Side-chain swaps in a nanobody designed against NirD

The target is the nitrite reductase small subunit NirD from Shewanella.

Target sequence: MNWTQVCEKEALPEGAGVAAWLGSRPVAIFNLGRRGLYALDNRCPATGVSLLARGQVCEFAGELYVCSPLYKQHFHLTTGECLEDTELNAIPIAVKADAAGVWLAGEGA

Starting nanobody, numbered sequentially like the target: EVQLVESGGGLVQTGDSLRLSCAASGSDDDIDLEAWFRQAPGKQRELVARVNRGGETKYADFAKVRFTISRDTAKQTVYLQMSSLRPEDTAVYYCAVLWDGKDYWGQGTQVTVSS

This is the structural model for those sequences.
């Protein structure tokens, strides 16, 4: 598993999504403080439009989701599963932060 | 703040129908998601059905044919119509909503299906 540094920790304000690039791949990163650090492919599975970083983070039934701003579908921050339609899944991307910065799993390009 | 009150549970026999109601108060019209869950003794809580703001629905496999979620926006009430009830449907049924980024839950209503 290859890790690519994509930003400093300070680029990730708590409570909101931030769009980042993993090579040419758009990624939404969610820093939720004590609730964890999450990343999804930024493209909404329903439309292909890169917008999930702009979504509201929600809690439902003990799990965390992001609500797509366009069609209001809710995607699980860890699994990518859609609450409304099990065939429309977002793609989770492994993310970590350490003293050097914020890292995404996968190949830059 | 949102408060939810379930009603309509009770003791019924195998094959009966039952309609659960969940009345919401304290919200405006911007509920993102309305859902029914159930929890049988010793089991984990599981989704029965949900409907989002756009009217899109999802049902658990056991509910697809026998149960229908619906809502009456004027009464701010969501319903679960259950038909062909079986003893394995015995559980506490919970209404839940997602509003303003947070979930809200009712107290639960008991459904008991005897053979």
């Amino acid at each position: 598993m290859n890790w690519t540094q994509v930003c400093e920790k300070e680029a990730l304000p708590e409570g909101a999504g931030v769009a980042a690039w993993l090579g040419s791949r758009p990624v939404a990163i969610f820093n939720l403080g004590r609730r964890g650090l999450y990343a999804l492919d930024n493209r909404c599975p329903a439309t292909g439009v890169s917008l999930l970083a702009r979504g509201q983070v929600c809690e439902f039934a003990g799990e965390l989701y992001v609500c797509s701003p366009l069609y209001k579908q809710h995607f699980h921050l860890t699994t990518g599963e859609c609450l409304e339609d099990t065939e429309l899944n977002a793609i989770p991307i492994a993310v970590k932060a350490d003293a050097a910065g914020v890292w995404l799993a996968g190949e830059g390009a | 703040e949102v408060q939810l009150v379930e009603s309509g549970g009770g003791l019924v026999q195998t094959g009966d129908s039952l309609r659960l109601s969940c009345a919401a108060s304290g919200s405006d019209d911007d509920i993102d998601l309305e859902a029914w869950f159930r929890q049988a003794p010793g089991k984990q809580r599981e989704l029965v059905a949900r409907v989002n703001r756009g009217g899109e629905t999802k049902y658990a496999d056991f509910a697809k044919v026998r149960f229908t979620i619906s809502r009456d926006t004027a009464k701010q009430t969501v319903y679960l119509q259950m038909s062909s009830l079986r003893p394995e449907d015995t559980a506490v049924y919970y209404c839940a909503v997602l509003w303003d980024g947070k979930d809200y839950w009712g107290q639960g209503t008991q459904v008991t299906v005897s053979s």

All structures and changes in binding are computed predictions, and none has been confirmed by measurement.

1. The first step makes G54->T in the binder's CDR2, where the glycine has no lasting contact with the target. Given this swap, the model expects improved binding, and the variant becomes the parent for further swaps. Threonine stays clear of the target too, and binder L98 loses touch with target C58, so the contacts do not explain the gain.

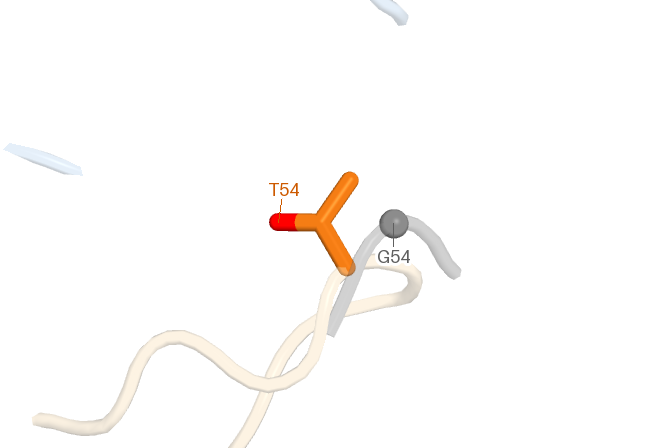
G54->T, with the old side chain gray and the new one orange; target residues, blue in these close-ups, are too distant to appear. Only one of the repeated predictions is pictured each time, with dashes for its possible hydrogen bonds; only those that persist from model to model count as bonds in the text.

2. L33->D + L98->H replaces leucines in CDR1 and CDR3. Both lie against target F60, and L98 also meets target H74. This sequence is predicted to bind far more loosely, and the parent stays. No reliable bound arrangement emerges. Polar groups probably make poor cover for the phenyl ring of F60, though either swap could be responsible.

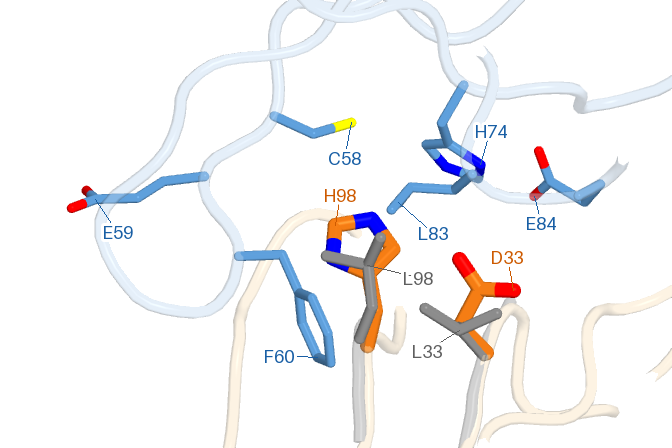
L33->D + L98->H overlaid on the parent's pose, near target F60, H74 and L83.

3. D103->E lengthens a CDR3 residue that touches target F60 and hydrogen-bonds to the backbones of target E59 and A61. The predicted verdict is a greatly impaired binder, which is set aside. The model cannot place it with confidence. The charge is unchanged, so the extra methylene may disturb a close backbone fit in this parent.

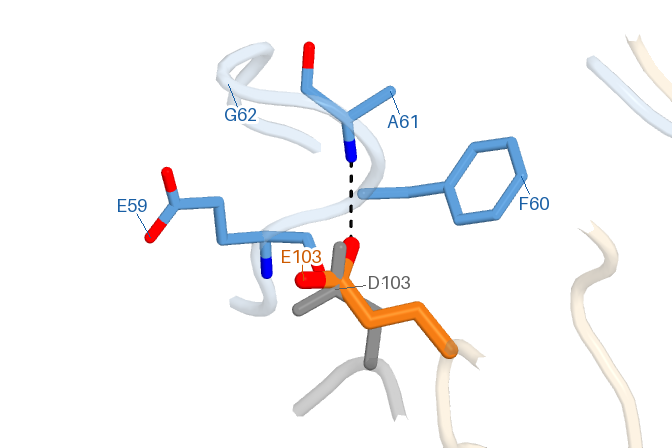
D103->E beside target E59, F60, A61 and G62.

4. G101->N + D103->E combines the same lengthening with a second CDR3 swap. Both old residues make backbone hydrogen bonds with target E59. The model expects improved binding, and the pair enters the parent. Those bonds disappear, but N101 hydrogen-bonds to target Q56 and H74 and nestles against Q56, C58 and C67. E103 keeps its F60 and A61 contacts, while binder R50 gains a salt bridge to target E81. Since D103->E alone scores poorly, the asparagine makes the difference, probably by giving the loop a new anchor.

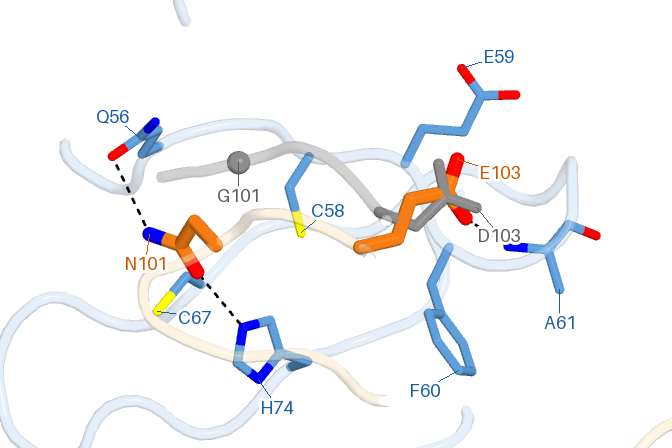
G101->N + D103->E among target Q56, C58, E59, F60, A61, C67 and H74.

5. L33->I + E56->N alters a CDR1 leucine touching target F60 and L83, and a CDR2 glutamate close to the like charge of target D85. The sequence is predicted to bind more tightly and becomes the parent. I33 keeps the leucine's partners and adds target E84, while neutral N56 grazes E84 and D85. Binder R50 gains a hydrogen bond to the target's L83 backbone, and binder K58 meets target T86. Better packing, relief of repulsion or both may contribute.

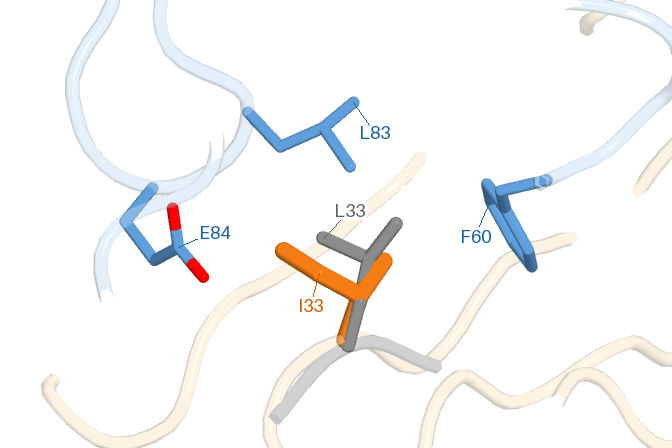
L33->I next to target F60, L83 and E84.

6. R53->Y replaces a CDR2 arginine that has no persistent partner on the target. The computed verdict is a roughly equivalent binder, so R53 stays. Tyrosine finds no partner either, which suggests that this position has little say in recognition.

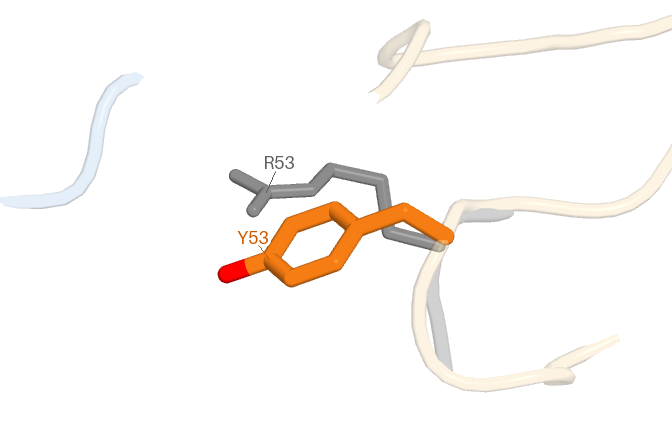
R53->Y, with no target residue near enough to draw.

7. L98->N + E103->K changes two CDR3 residues that touch target F60. L98 also meets target H74, and E103 bonds to the target's A61 backbone while lying near acidic E59. The model expects greatly diminished binding, and neither swap is kept. It finds no dependable pose. Lysine might seem a better neighbor for E59, but any benefit is apparently outweighed by losing the leucine's nonpolar surface, the glutamate's hydrogen bond, or both.

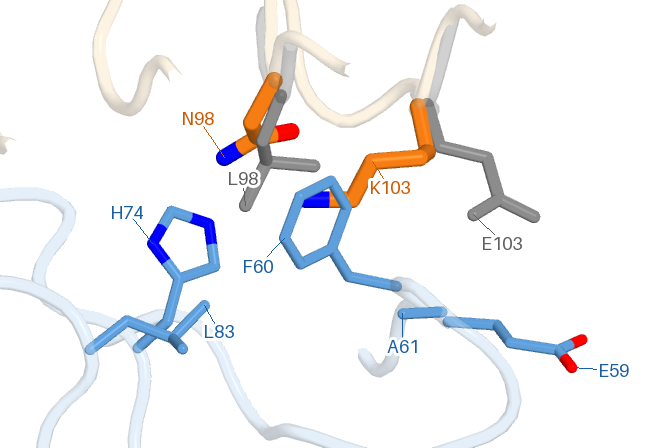
L98->N + E103->K overlaid on the parent's pose, near target E59, F60, A61 and H74.

8. A35->M + R50->D replaces a CDR1 alanine that just brushes target F60 and a CDR2 arginine that pairs with target E81 and grips L83. This sequence is predicted to bind much more loosely and is dropped. M35 reaches F60, but binder F37 loses it, and D50 holds no steady contact. Putting an acid where a base met E81 is a likely cause, although crowding by methionine may share the blame.

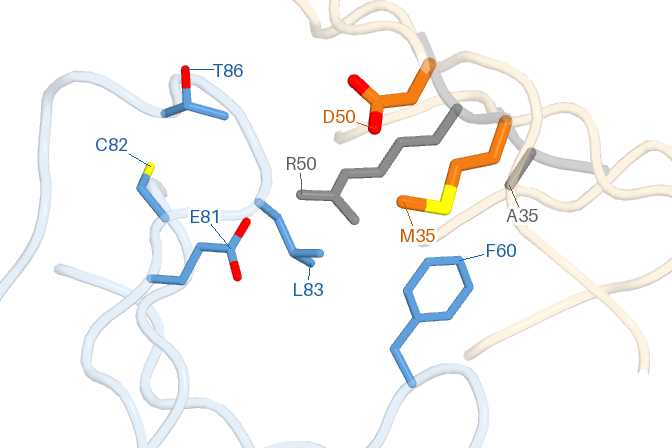
A35->M + R50->D with target F60, E81, C82, L83 and T86.

9. A96->T enlarges a CDR3 alanine resting against target F60. The predicted verdict is an impaired binder, and alanine is retained. Threonine still touches the ring and gains nothing else. Its branched, partly polar side chain probably fits less well in a space suited to a methyl group.

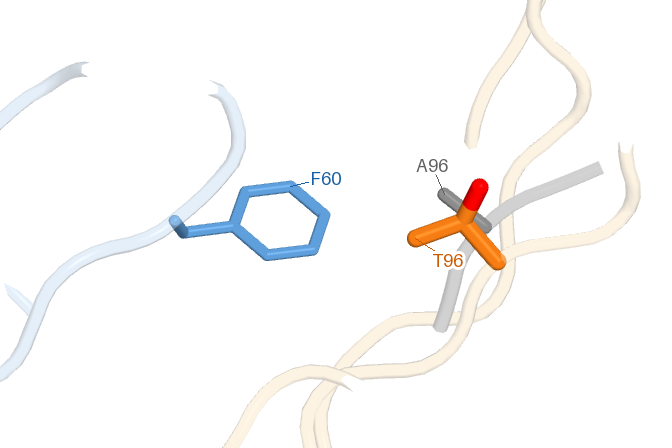
A96->T against target F60.

10. N52->K replaces a CDR2 asparagine that lies against target E84 and hydrogen-bonds to its backbone. Given this swap, the model expects sharply diminished binding, so the parent stands. Lysine still touches E84 but forms neither that bond nor a salt bridge. Binder I33 also loses E84, and binder K58 loses target T86, suggesting that the long side chain pushes this target loop away.

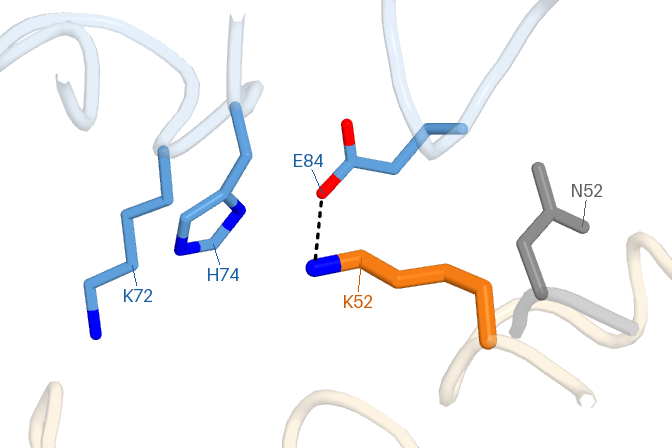
N52->K near target K72, H74 and E84.

11. V97->Y + L98->D changes neighbors in CDR3. The valine only skims target F60, while the leucine covers F60 and target H74. The sequence is predicted to bind far more loosely and is discarded. No convincing complex forms in the model. This fits the other polar replacements of L98, but each comes with a second swap, and here the bulky tyrosine could also matter.

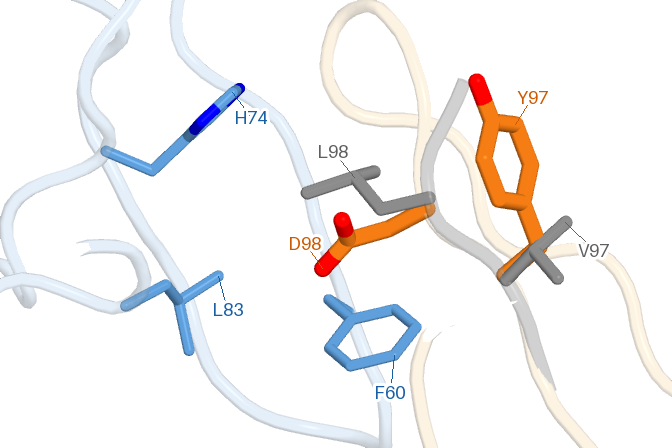
V97->Y + L98->D overlaid on the parent's pose, near target F60, H74 and L83.

12. L98->F + E103->Q swaps the leucine on target F60 and H74, along with the glutamate that contacts target F60 and A61 near E59. The computed verdict is an impaired binder, and the parent is unchanged. F98 additionally reaches target C58 and L83, and Q103 keeps the old contacts without the repulsion. However, binder I33 loses target E84, binder F37 loses F60, and binder R50 loses its bond to the L83 backbone. The larger ring may displace its neighbors, though its effect is not isolated.

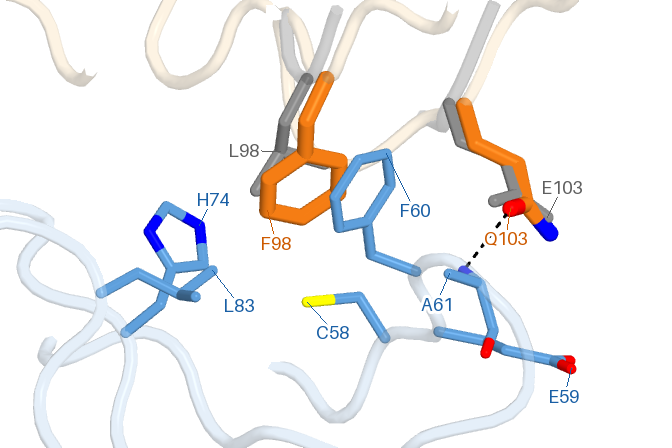
L98->F + E103->Q among target C58, E59, F60, A61, H74 and L83.

13. N52->R + N101->D replaces the binder asparagine bonded to the target's E84 backbone and the one bonded to target Q56 and H74. The model expects greatly diminished binding, and both asparagines stay. The pose becomes uncertain. Arginine may be too long, as lysine seems to be, while aspartate adds a charge and lacks the amide's ability to donate hydrogen bonds. Either could suffice.

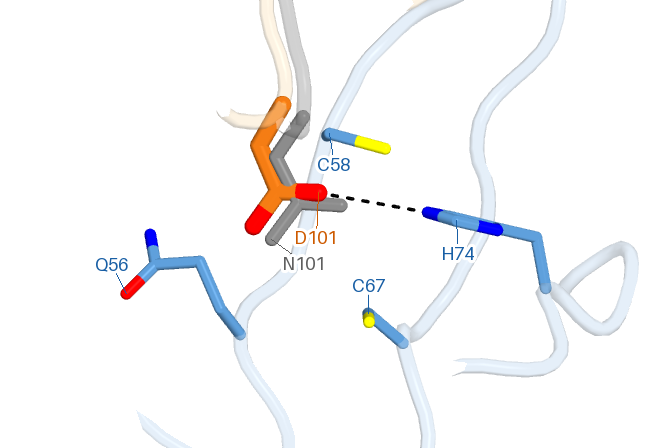
N101->D beside target Q56, C58, C67 and H74.

14. N56->Y enlarges a CDR2 residue in glancing contact with target E84 and D85. The sequence is predicted to bind about as tightly as the parent, which keeps N56. Tyrosine lies against D85 and hydrogen-bonds to target T86. These contacts bring no clear gain, perhaps because they merely replace interactions with water.

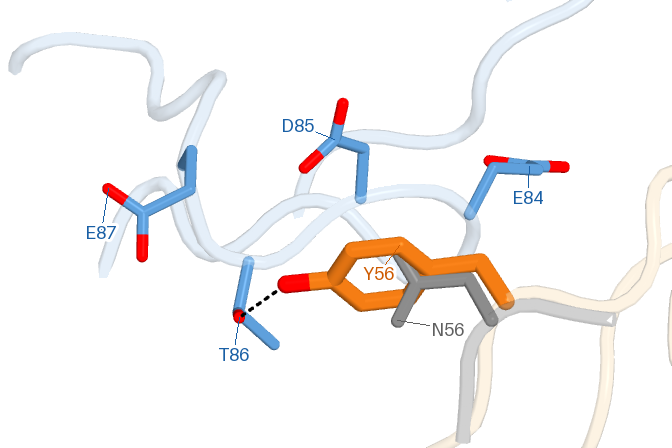
N56->Y alongside target E84, D85, T86 and E87.

15. N52->R + A96->F puts large side chains in place of the asparagine at target E84 and the alanine at target F60. The predicted verdict is a severely impaired binder, and it goes no further. The model settles on no trustworthy arrangement. Steps 9 and 10 suggest that both sites are short of room, so either swap may cause a clash.

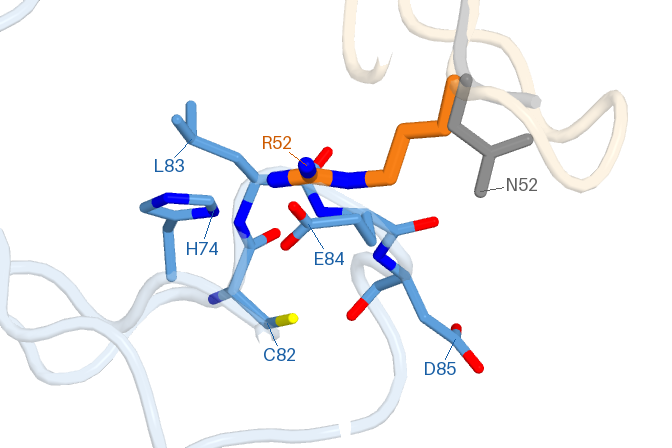
N52->R overlaid on the parent's pose, near target H74, L83, E84 and D85.

16. N101->G restores the original CDR3 glycine, removing the side chain that engages target Q56, C58, C67 and H74. The model expects much diminished binding, so N101 remains. Glycine only grazes C58, and binder R50 loses its salt bridge to target E81. In agreement with steps 3 and 4, the asparagine appears to be a key anchor when position 103 is glutamate.

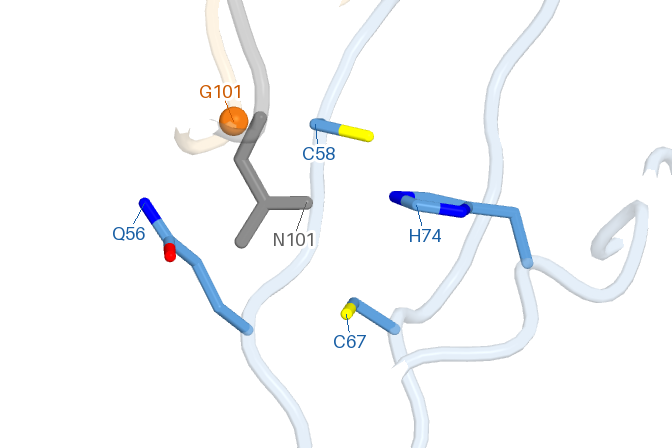
N101->G with target Q56, C58, C67 and H74.

17. N52->S shortens the CDR2 residue that touches target E84 and bonds to its backbone. The sequence is predicted to bind more tightly, and the swap is kept. Serine preserves both interactions, and binder N56 now rests against target D85. A smaller hydrogen-bonding group probably lets the two loops sit closer.

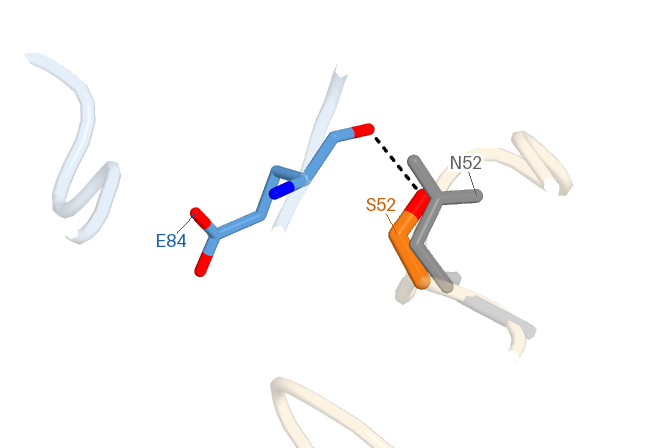
N52->S against target E84.

The best design overall comes from step 17 and carries L33->I + N52->S + G54->T + E56->N + G101->N + D103->E. It is predicted to bind far better than the starting nanobody, with a confidently modelled interface.

Final sequence: EVQLVESGGGLVQTGDSLRLSCAASGSDDDIDIEAWFRQAPGKQRELVARVSRTGNTKYADFAKVRFTISRDTAKQTVYLQMSSLRPEDTAVYYCAVLWDNKEYWGQGTQVTVSS

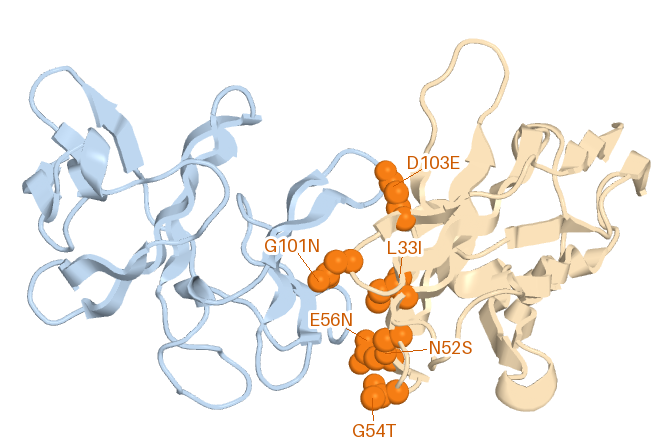
The final complex, with the target pale blue, the binder pale orange and the side chains that differ from the start as orange spheres.

The predictions favor a close, largely nonpolar fit around target F60, supplied by binder I33, F37, a small A96 and a medium-sized L98. Binder E103 and W105 extend this patch to target A61. Beside it, they favor a neutral amide at binder position 101 to bond with target Q56 and H74, and glutamate at 103 is favored only in its company.

Along the target loop from E81 to T86, the preferred design has basic R50 and K58 pairing with E81, a short hydrogen-bonding residue at 52 for the E84 backbone, and a neutral residue at 56 near D85. Threonine is favored at binder position 54 for unclear reasons, while 53 accepts arginine or tyrosine.

The predictions argue against long basic side chains at binder position 52, enlarging 96 and stripping the side chain from 101. On the weaker evidence of paired swaps, they also discourage acids at 33, 50 or 101, lysine at 103, and polar or bulkier residues at 98. Added contacts count for little when they cost those already holding the interface together.